# Editing a minibinder against an MbcA/ParS/Xre antitoxin

The target is an MbcA/ParS/Xre antitoxin family protein from Rhodobacterales.

Target sequence: MSVREATINGAQSDERERIVTSALCKAVRKLGFTQAELADILGVSKSTASRIMSGTHILKENQKDYEIAVIFLRIFRSLDAITGGEDRVNLSWMRNENTALSGVPAAMVKNLTGLMNVVTYLDAQRAKI

Starting binder: DIYEEVEDLAEELFLDFFLFPDELAEKMGLSDEEIEALMEFLINIFKYVRENKGKGTDKKIFEEFKEILKKLRKIVKKIYRKR

The two are predicted to dock like this:
Amino acid sequence: MSVREATINGAQSDERERIVTSALCKAVRKLGFTQAELADILGVSKSTASRIMSGTHILKENQKDYEIAVIFLRIFRSLDAITGGEDRVNLSWMRNENTALSGVPAAMVKNLTGLMNVVTYLDAQRAKI
Amino acid sequence: DIYEEVEDLAEELFLDFFLFPDELAEKMGLSDEEIEALMEFLINIFKYVRENKGKGTDKKIFEEFKEILKKLRKIVKKIYRKR
Repeated sequence: MSVREATINGAQSDERERIVTSALCKAVRKLGFTQAELADILGVSKSTASRIMSGTHILKENQKDYEIAVIFLRIFRSLDAITGGEDRVNLSWMRNENTALSGVPAAMVKNLTGLMNVVTYLDAQRAKI
Repeated sequence: DIYEEVEDLAEELFLDFFLFPDELAEKMGLSDEEIEALMEFLINIFKYVRENKGKGTDKKIFEEFKEILKKLRKIVKKIYRKR
């Protein structure tokens, strides 16, 4: 592998991180999560969540918060596909009791076990459509 | 406005291929290499918009990007809506 190829791969990595961070911010806004809730979801401080939402902190691929963000984005994109892309419907889904999950998705995504249950459920529902 | 539209389309499409590569490759009849090429194309558009936003760049190239991305988005959405 040449030095040139390694440099190109590094530039792709930086851009993927920017896209994931940007998309996370949009999903957070569309689903109506606060910065404090984002902090709980990612397991980061409120100040870090604020910097993410302001664009001054970019999530890094080798960190836990990035991995959680990717799972959260998978939740959002699966939900969006299932519901047909209406933000109000997606927001309502997150905030209401879901009998199949035995919980409120917005509360469940604030810890890893709940996050995984939500993404697994939505993956299964998206596969049926 | 056109910068945001192109940026949002490229971002959304990149995420779908990044998050669901196997499903989209299968349903679109694309190889892994073709999925990677699409993601690289989308990254390059996103980067180009970011580097040229607010610099008075000719709007025509962004309208061209928008039309290409809208066509790709239509293909991807058909996959989810034909069920």

All structures and outcomes here are computed predictions, with no assay behind them.

## 1. Asp16Asn/Ile43Leu

Binder Asp16 forms a salt bridge with target Arg77, and Ile43 rests against target Glu15. The predicted binding call for Asp16Asn/Ile43Leu is essentially no change, so the starting binder remains the running best. Asn16 hydrogen-bonds to Arg77, perhaps an adequate substitute for the charge, while Leu43 also reaches target Gln12 and Arg16.

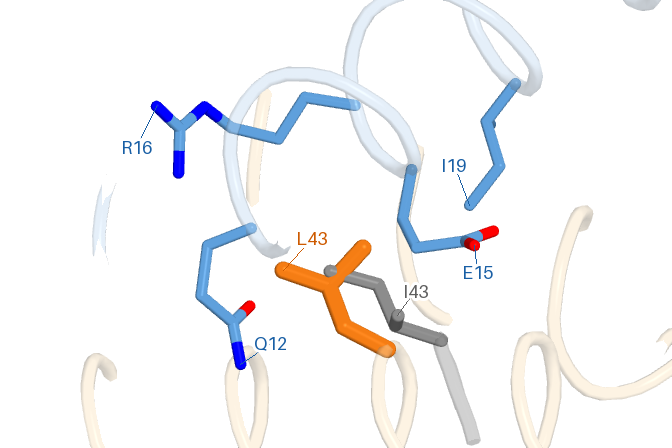
Ile43Leu (old side chain gray, new orange) beside target Gln12, Glu15, Arg16 and Ile19 (blue). In every panel, a dashed line is a polar contact in that particular model; the discussion ignores those that don't recur across predictions.

## 2. Leu19Asn/Ile61Ala

Binder Leu19 lies against target Leu73, Arg74 and Arg77; Ile61 has no lasting target contact. The pair's predicted effect on engagement is a reduction from the running best. Asn19 retains only Arg74, including a backbone hydrogen bond. A small polar group probably covers this patch poorly, though shrinking Ile61 could also weaken the binder's fold.

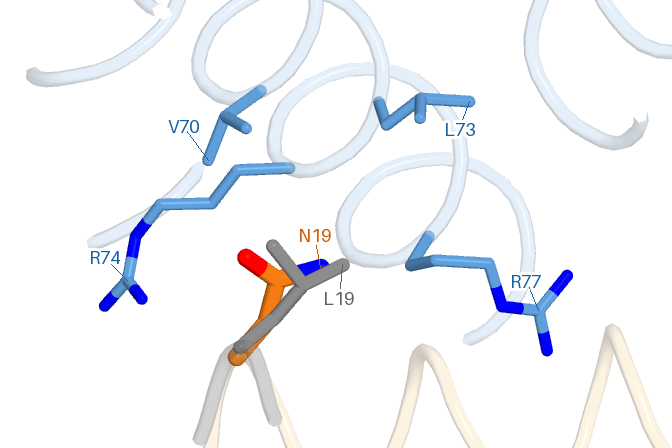
Leu19Asn with target Val70, Leu73, Arg74 and Arg77.

## 3. Glu11Pro/Phe18Ile

Binder Glu11 touches target Ala23, hydrogen-bonds to Ser22 and pairs with Lys26; Phe18 only grazes the target. A quick pass on Glu11Pro/Phe18Ile suggests it hurts predicted binding. Pro11 touches just target Ile19, while Ile18 meets target Arg16 and Val20. Proline removes the polar links and likely strains the first helix.

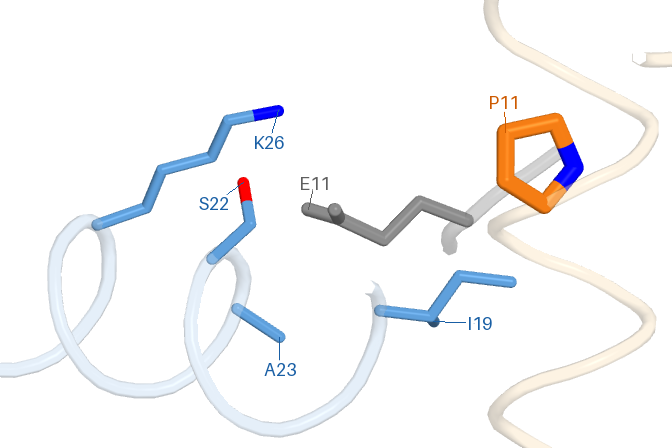
Glu11Pro with target Ile19, Ser22, Ala23 and Lys26.

## 4. Ile43Val/Arg81Ser

Binder Ile43 touches target Glu15, while loop residue Arg81 has no steady partner. Here predicted binding is enhanced, and this design becomes the running best. Val43 contacts target Gln12, Glu15 and Ile19, and binder Glu36 gains a salt bridge to target Arg16. Valine may let the third helix settle closer, or losing Arg81 may suit this arginine-rich target.

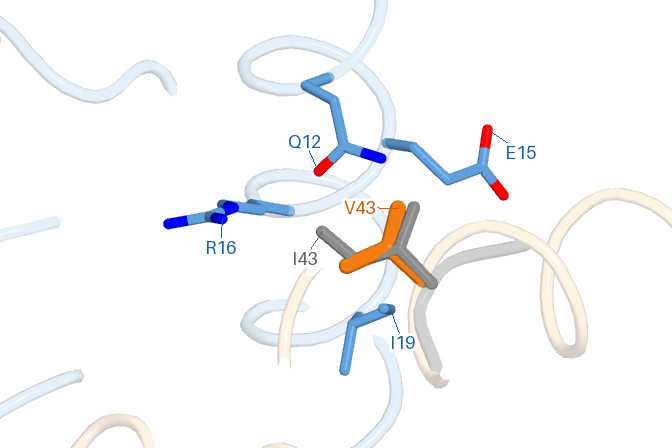
Ile43Val with target Gln12, Glu15, Arg16 and Ile19.

## 5. Lys47Met/Arg83Lys

Binder Lys47 leans on target Glu15; terminal Arg83 holds no contact. Against the running best, this variant loses on predicted affinity. Met47 still touches Glu15, but binder Asp8 loses its salt bridge to target Lys26. Removing a positive charge beside the glutamate is a plausible cause.

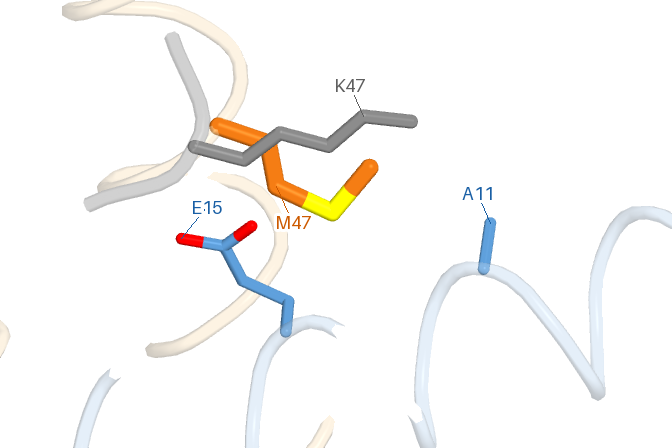
Lys47Met with target Ala11 and Glu15.

## 6. Phe20Met/Met39Gln

Binder Phe20, in a loop, sits against target Arg74, Arg77 and Arg126; Met39 brushes target Arg16. The predicted call for Phe20Met/Met39Gln is a loss. Met20 keeps only Arg126, and Gln39 has no stable contact. An aromatic face suits arginine side chains, and flexible methionine probably cannot replace it.

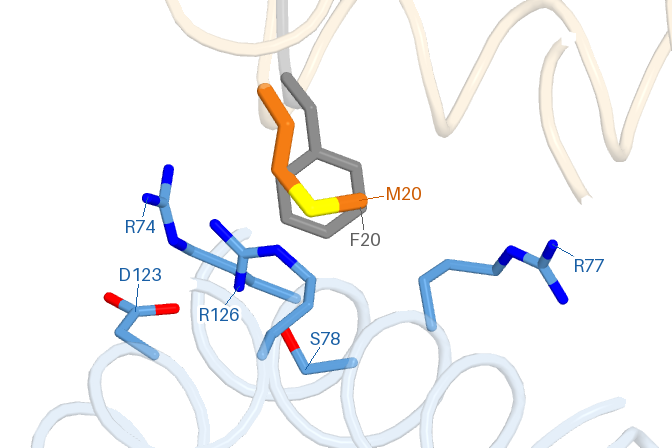
Phe20Met with target Arg74, Arg77 and Arg126.

## 7. Arg50Lys/Lys82Met

Binder Arg50 pairs with target Glu15 near the like-charged Arg18, and Lys82 skims target Ile129. Modelled engagement with both edits falls below the running best. The new residues make the same contacts, and binder Glu11 loses a hydrogen bond to target Ala23's backbone. These small differences leave the result largely unexplained.

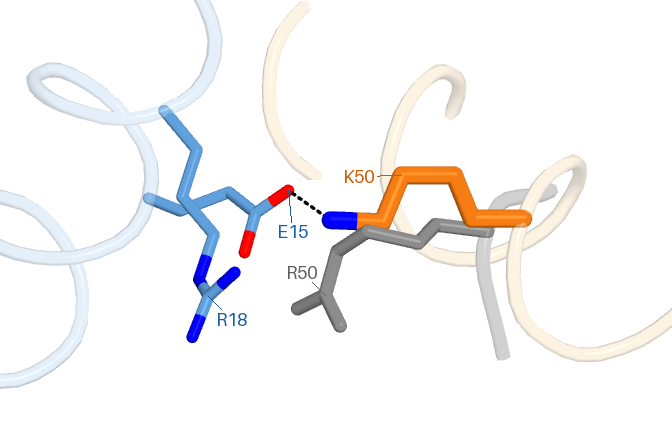
Arg50Lys with target Glu15 and Arg18.

## 8. Phe14His/Leu15Met

Binder Phe14 covers target Arg16 and Ile19, and Leu15 touches target Ala23 and Leu73. At a quick pass, the pair looks neutral for predicted binding and is not kept. His14 holds only Ile19, while Met15 adds target Ile19 and Val20. Broader hydrophobic packing may offset the smaller ring.

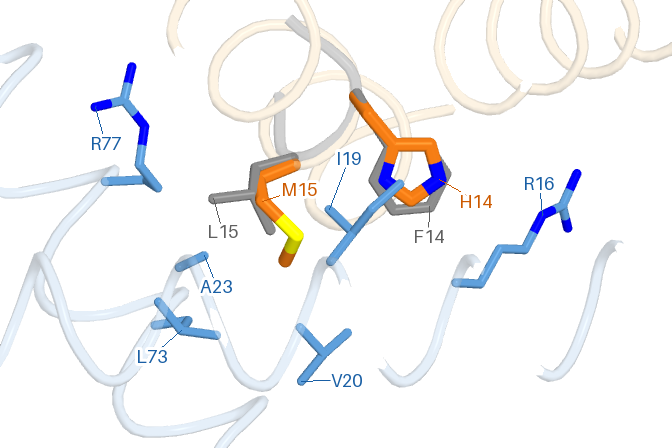
Phe14His/Leu15Met with target Arg16, Ile19, Val20, Ala23 and Leu73.

## 9. Phe20Gln/Glu36Ala

Binder Phe20 meets target Arg74, Arg77 and Arg126, while Glu36 pairs with target Arg16. Here predicted binding is greatly diminished. Gln20 retains only Arg126, and Ala36 loses the salt bridge. Both replacements of Phe20 give up the same arginines, pointing to the ring, although Glu36Ala may add to the damage.

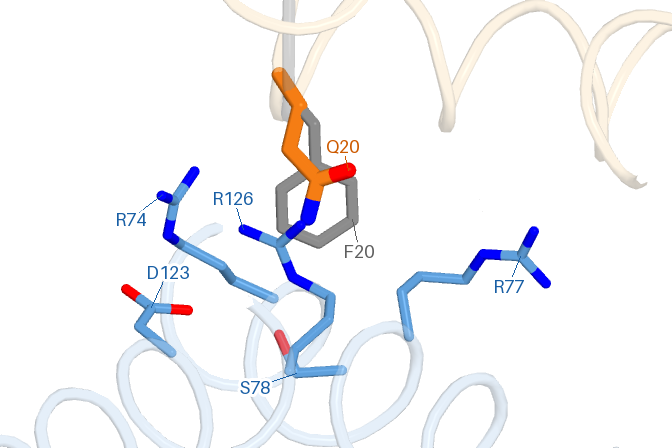
Phe20Gln with target Arg74, Arg77 and Arg126.

## 10. Leu19Tyr/Asn44Leu

Binder Leu19 sits against target Leu73, Arg74 and Arg77, and Asn44 hydrogen-bonds to target Gln12. Against the running best, this variant has lower predicted affinity. Tyr19 keeps those partners and hydrogen-bonds to target Val70's backbone, but binder Leu15 and Phe18 each lose a contact, and Leu44 lets go of Gln12. Tyrosine may crowd its neighbours, or the missing Gln12 bond may matter.

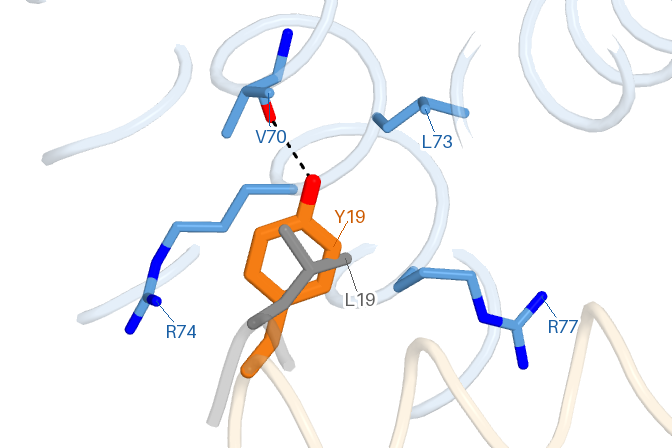
Leu19Tyr with target Val70, Leu73, Arg74 and Arg77.

## 11. Met39Tyr/Phe46Lys

Binder Met39 grazes target Arg16, and Phe46 lies over target Glu15 and Ile19. The predicted call for Met39Tyr/Phe46Lys is a large loss. Tyr39 finds no steady partner, and Lys46 touches only Ile19, without pairing with Glu15. Replacing a ring with a charge beside this hydrophobic residue is likely costly, though Tyr39 may contribute.

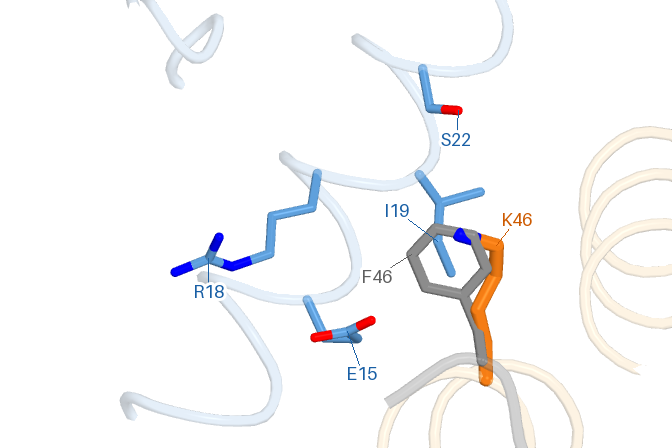
Phe46Lys with target Glu15, Arg18, Ile19 and Ser22.

## 12. Phe14Leu/Leu19Asn

Binder Phe14 contacts target Arg16 and Ile19; Leu19 contacts target Leu73, Arg74 and Arg77. The computed effect on engagement is a steep drop from the running best. Leu14 scarcely reaches Ile19, Asn19 again keeps only Arg74, and the binder shifts position. The drop exceeds that of design 2, suggesting that weakening both patches compounds the cost.

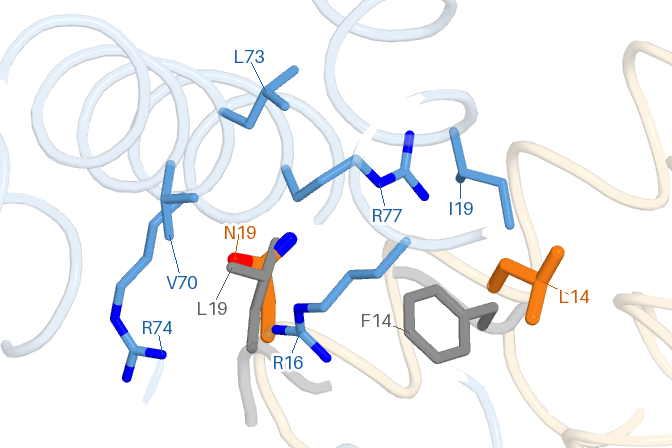
Phe14Leu/Leu19Asn with target Arg16, Ile19, Leu73, Arg74 and Arg77.

## 13. Leu15Ile/Phe46Tyr

Binder Leu15 touches target Ala23 and Leu73, while Phe46 touches target Glu15 and Ile19. A quick pass indicates that Leu15Ile/Phe46Tyr helps predicted binding, making this the running best. Ile15 trades Leu73 for target Ile19, Val20 and Arg77, and Tyr46 keeps both partners. Isoleucine's branching may fit better, and tyrosine's hydroxyl may suit a polar edge; neither edit is tested alone.

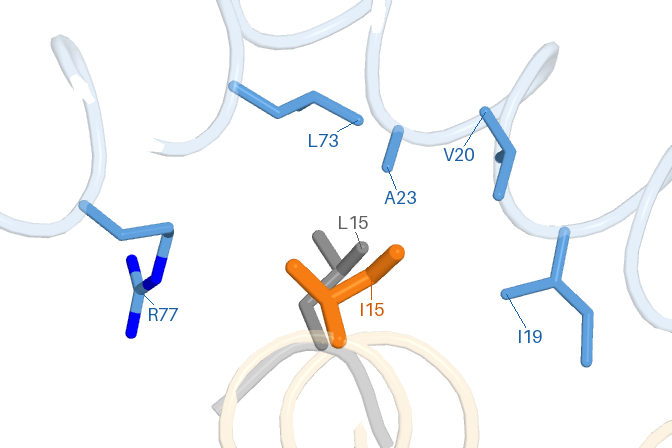
Leu15Ile with target Ile19, Val20, Ala23, Leu73 and Arg77.

## 14. Phe14Pro/Asp16Leu

Binder Phe14 rests on target Arg16 and Ile19, and Asp16 pairs with target Arg77. Here modelled binding is sharply diminished. Pro14 keeps only Ile19, and Leu16 touches Arg77 with no polar bond. Histidine and asparagine were tolerated at these positions, so helix disruption and the loss of polar pairing are both plausible causes.

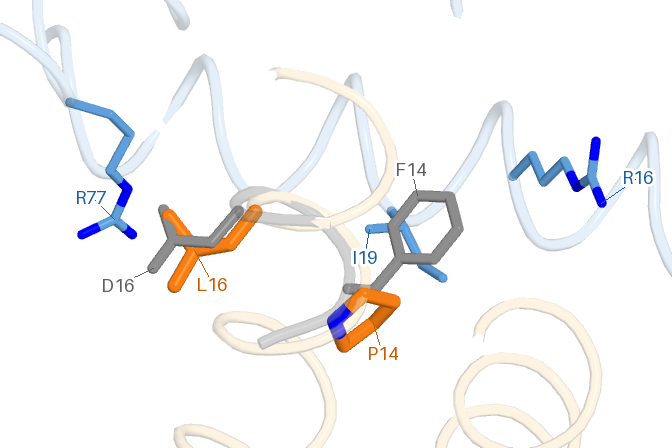
Phe14Pro/Asp16Leu with target Arg16, Ile19 and Arg77.

## 15. Glu23Gln/Glu36Asp

Binder Glu23 and Glu36 form salt bridges with target Arg126 and Arg16, respectively. This variant roughly ties the running best on predicted affinity and is set aside. Gln23 hydrogen-bonds to Arg126, while the shorter Asp36 loses contact. Neither bridge seems essential, which strengthens the case against Phe20Gln in design 9.

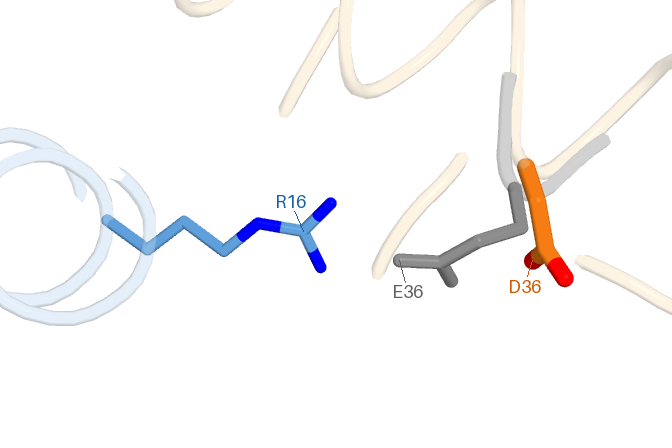
Glu36Asp with target Arg16.

## 16. Ile15Phe/Arg83Gln

Binder Ile15 nestles among target Ile19, Val20, Ala23 and Arg77; Arg83 has no regular partner. The predicted call for Ile15Phe/Arg83Gln is a heavy loss. Phe15 swaps Arg77 for target Leu73, Gln83 touches target Ile129, and binder Glu11 loses target Ile19 and Ser22. Methionine reached the same residues as Phe15 without evident harm, so the rigid ring's bulk is the likelier problem.

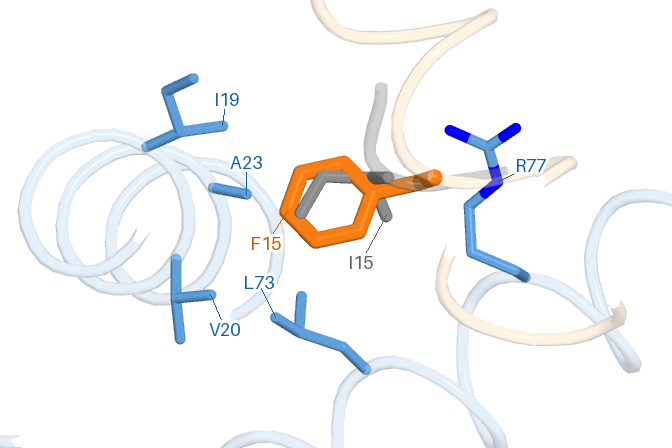
Ile15Phe with target Ile19, Val20, Ala23, Leu73 and Arg77.

## 17. Lys47Arg/Lys82Thr

Binder Lys47 touches target Glu15, and Lys82 now lacks a steady contact. Predicted engagement with this pair is comparable to the running best, which stands. Arg47 stays on Glu15, and Thr82 just brushes target Ile129. Alongside design 5, this suggests a preference for positive charge at position 47.

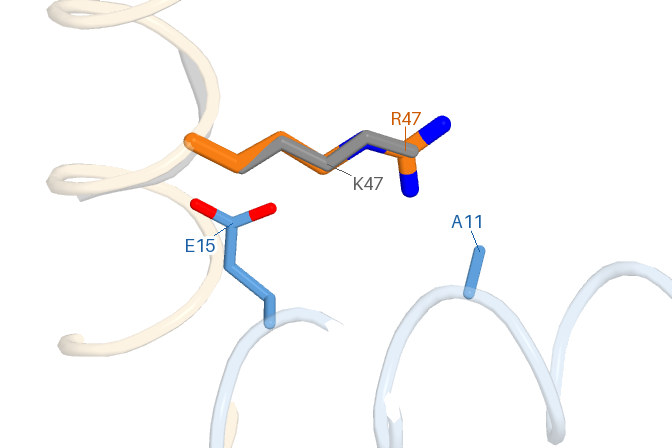
Lys47Arg with target Ala11 and Glu15.

## 18. Val43Ile/Thr57Val

Binder Val43 contacts target Gln12, Glu15 and Ile19; loop residue Thr57 makes no lasting contact. On a quick pass, the pair appears neutral for predicted binding and is not carried forward. Ile43 adds target Arg16, which loses its bridge to binder Glu36. Restoring isoleucine at no clear cost casts doubt on valine alone explaining design 4.

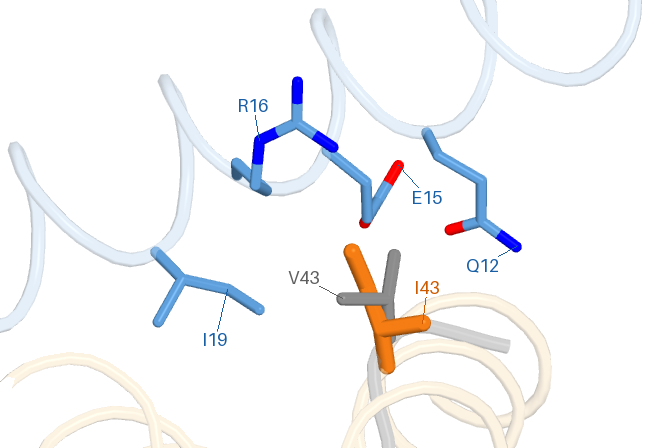
Val43Ile with target Gln12, Glu15, Arg16 and Ile19.

## 19. Glu40His/Lys82Ala

Binder Glu40 touches target Gln12 and makes a backbone hydrogen bond with it; Lys82 has no stable partner. Here predicted binding is about unaffected, and the running best stays. His40 also touches and hydrogen-bonds to Gln12, while Ala82 stays unengaged. Neither charge appears necessary.

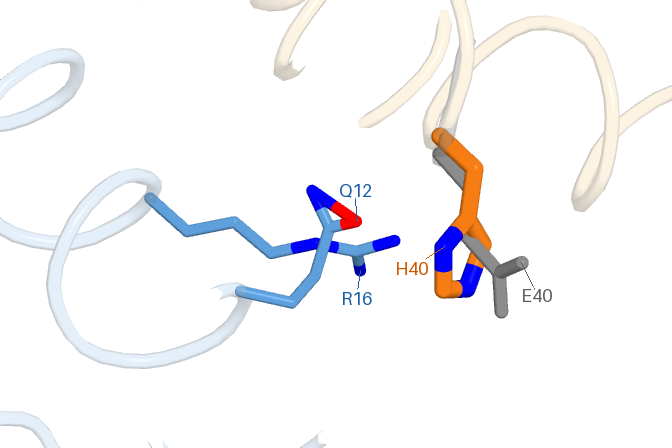
Glu40His with target Gln12 and Arg16.

## What the predictions favor

The best overall is design 13, carrying Leu15Ile/Ile43Val/Phe46Tyr/Arg81Ser. It is predicted to bind better than the start, with a confidently modelled interface.

Final binder: DIYEEVEDLAEELFIDFFLFPDELAEKMGLSDEEIEALMEFLVNIYKYVRENKGKGTDKKIFEEFKEILKKLRKIVKKIYSKR

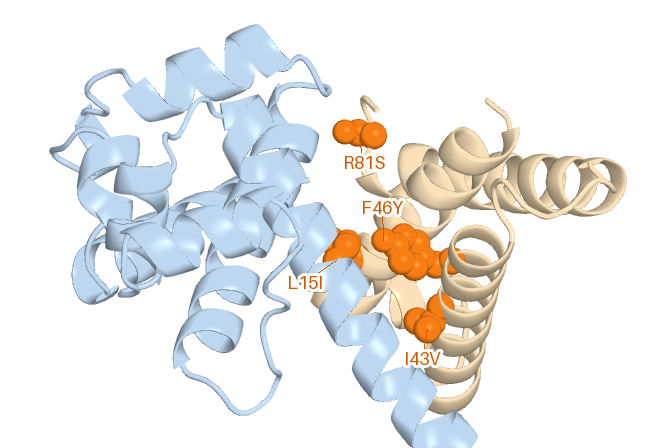
The final complex, target pale blue and binder pale orange, with changed side chains as orange spheres.

Because the edits come in pairs, preferences at single positions are inferences. The predictions favor hydrophobic packing along target Ile19, Val20, Ala23 and Leu73. That means a ring at binder position 14, isoleucine or a similar nonaromatic side chain at 15, and leucine at 19. Binder Phe20 suits the target's Arg74, Arg77 and Arg126. On the third helix, an aliphatic residue at 43 and an aromatic one at 46 cover target Glu15 and Ile19.

Around this core, the predictions favor binder Glu11 facing target Ser22 and Lys26, aspartate or asparagine at 16 facing target Arg77, and Asn44 facing target Gln12. Near target Glu15, they favor Arg50 and a positive residue at 47. Binder positions 23, 36 and 40 appear more forgiving.

The changes to avoid are proline in the first helix, an aromatic ring at 15, asparagine or tyrosine at 19, and loss of the ring at 14, 20 or 46. Extra contacts alone do not ensure better predicted binding.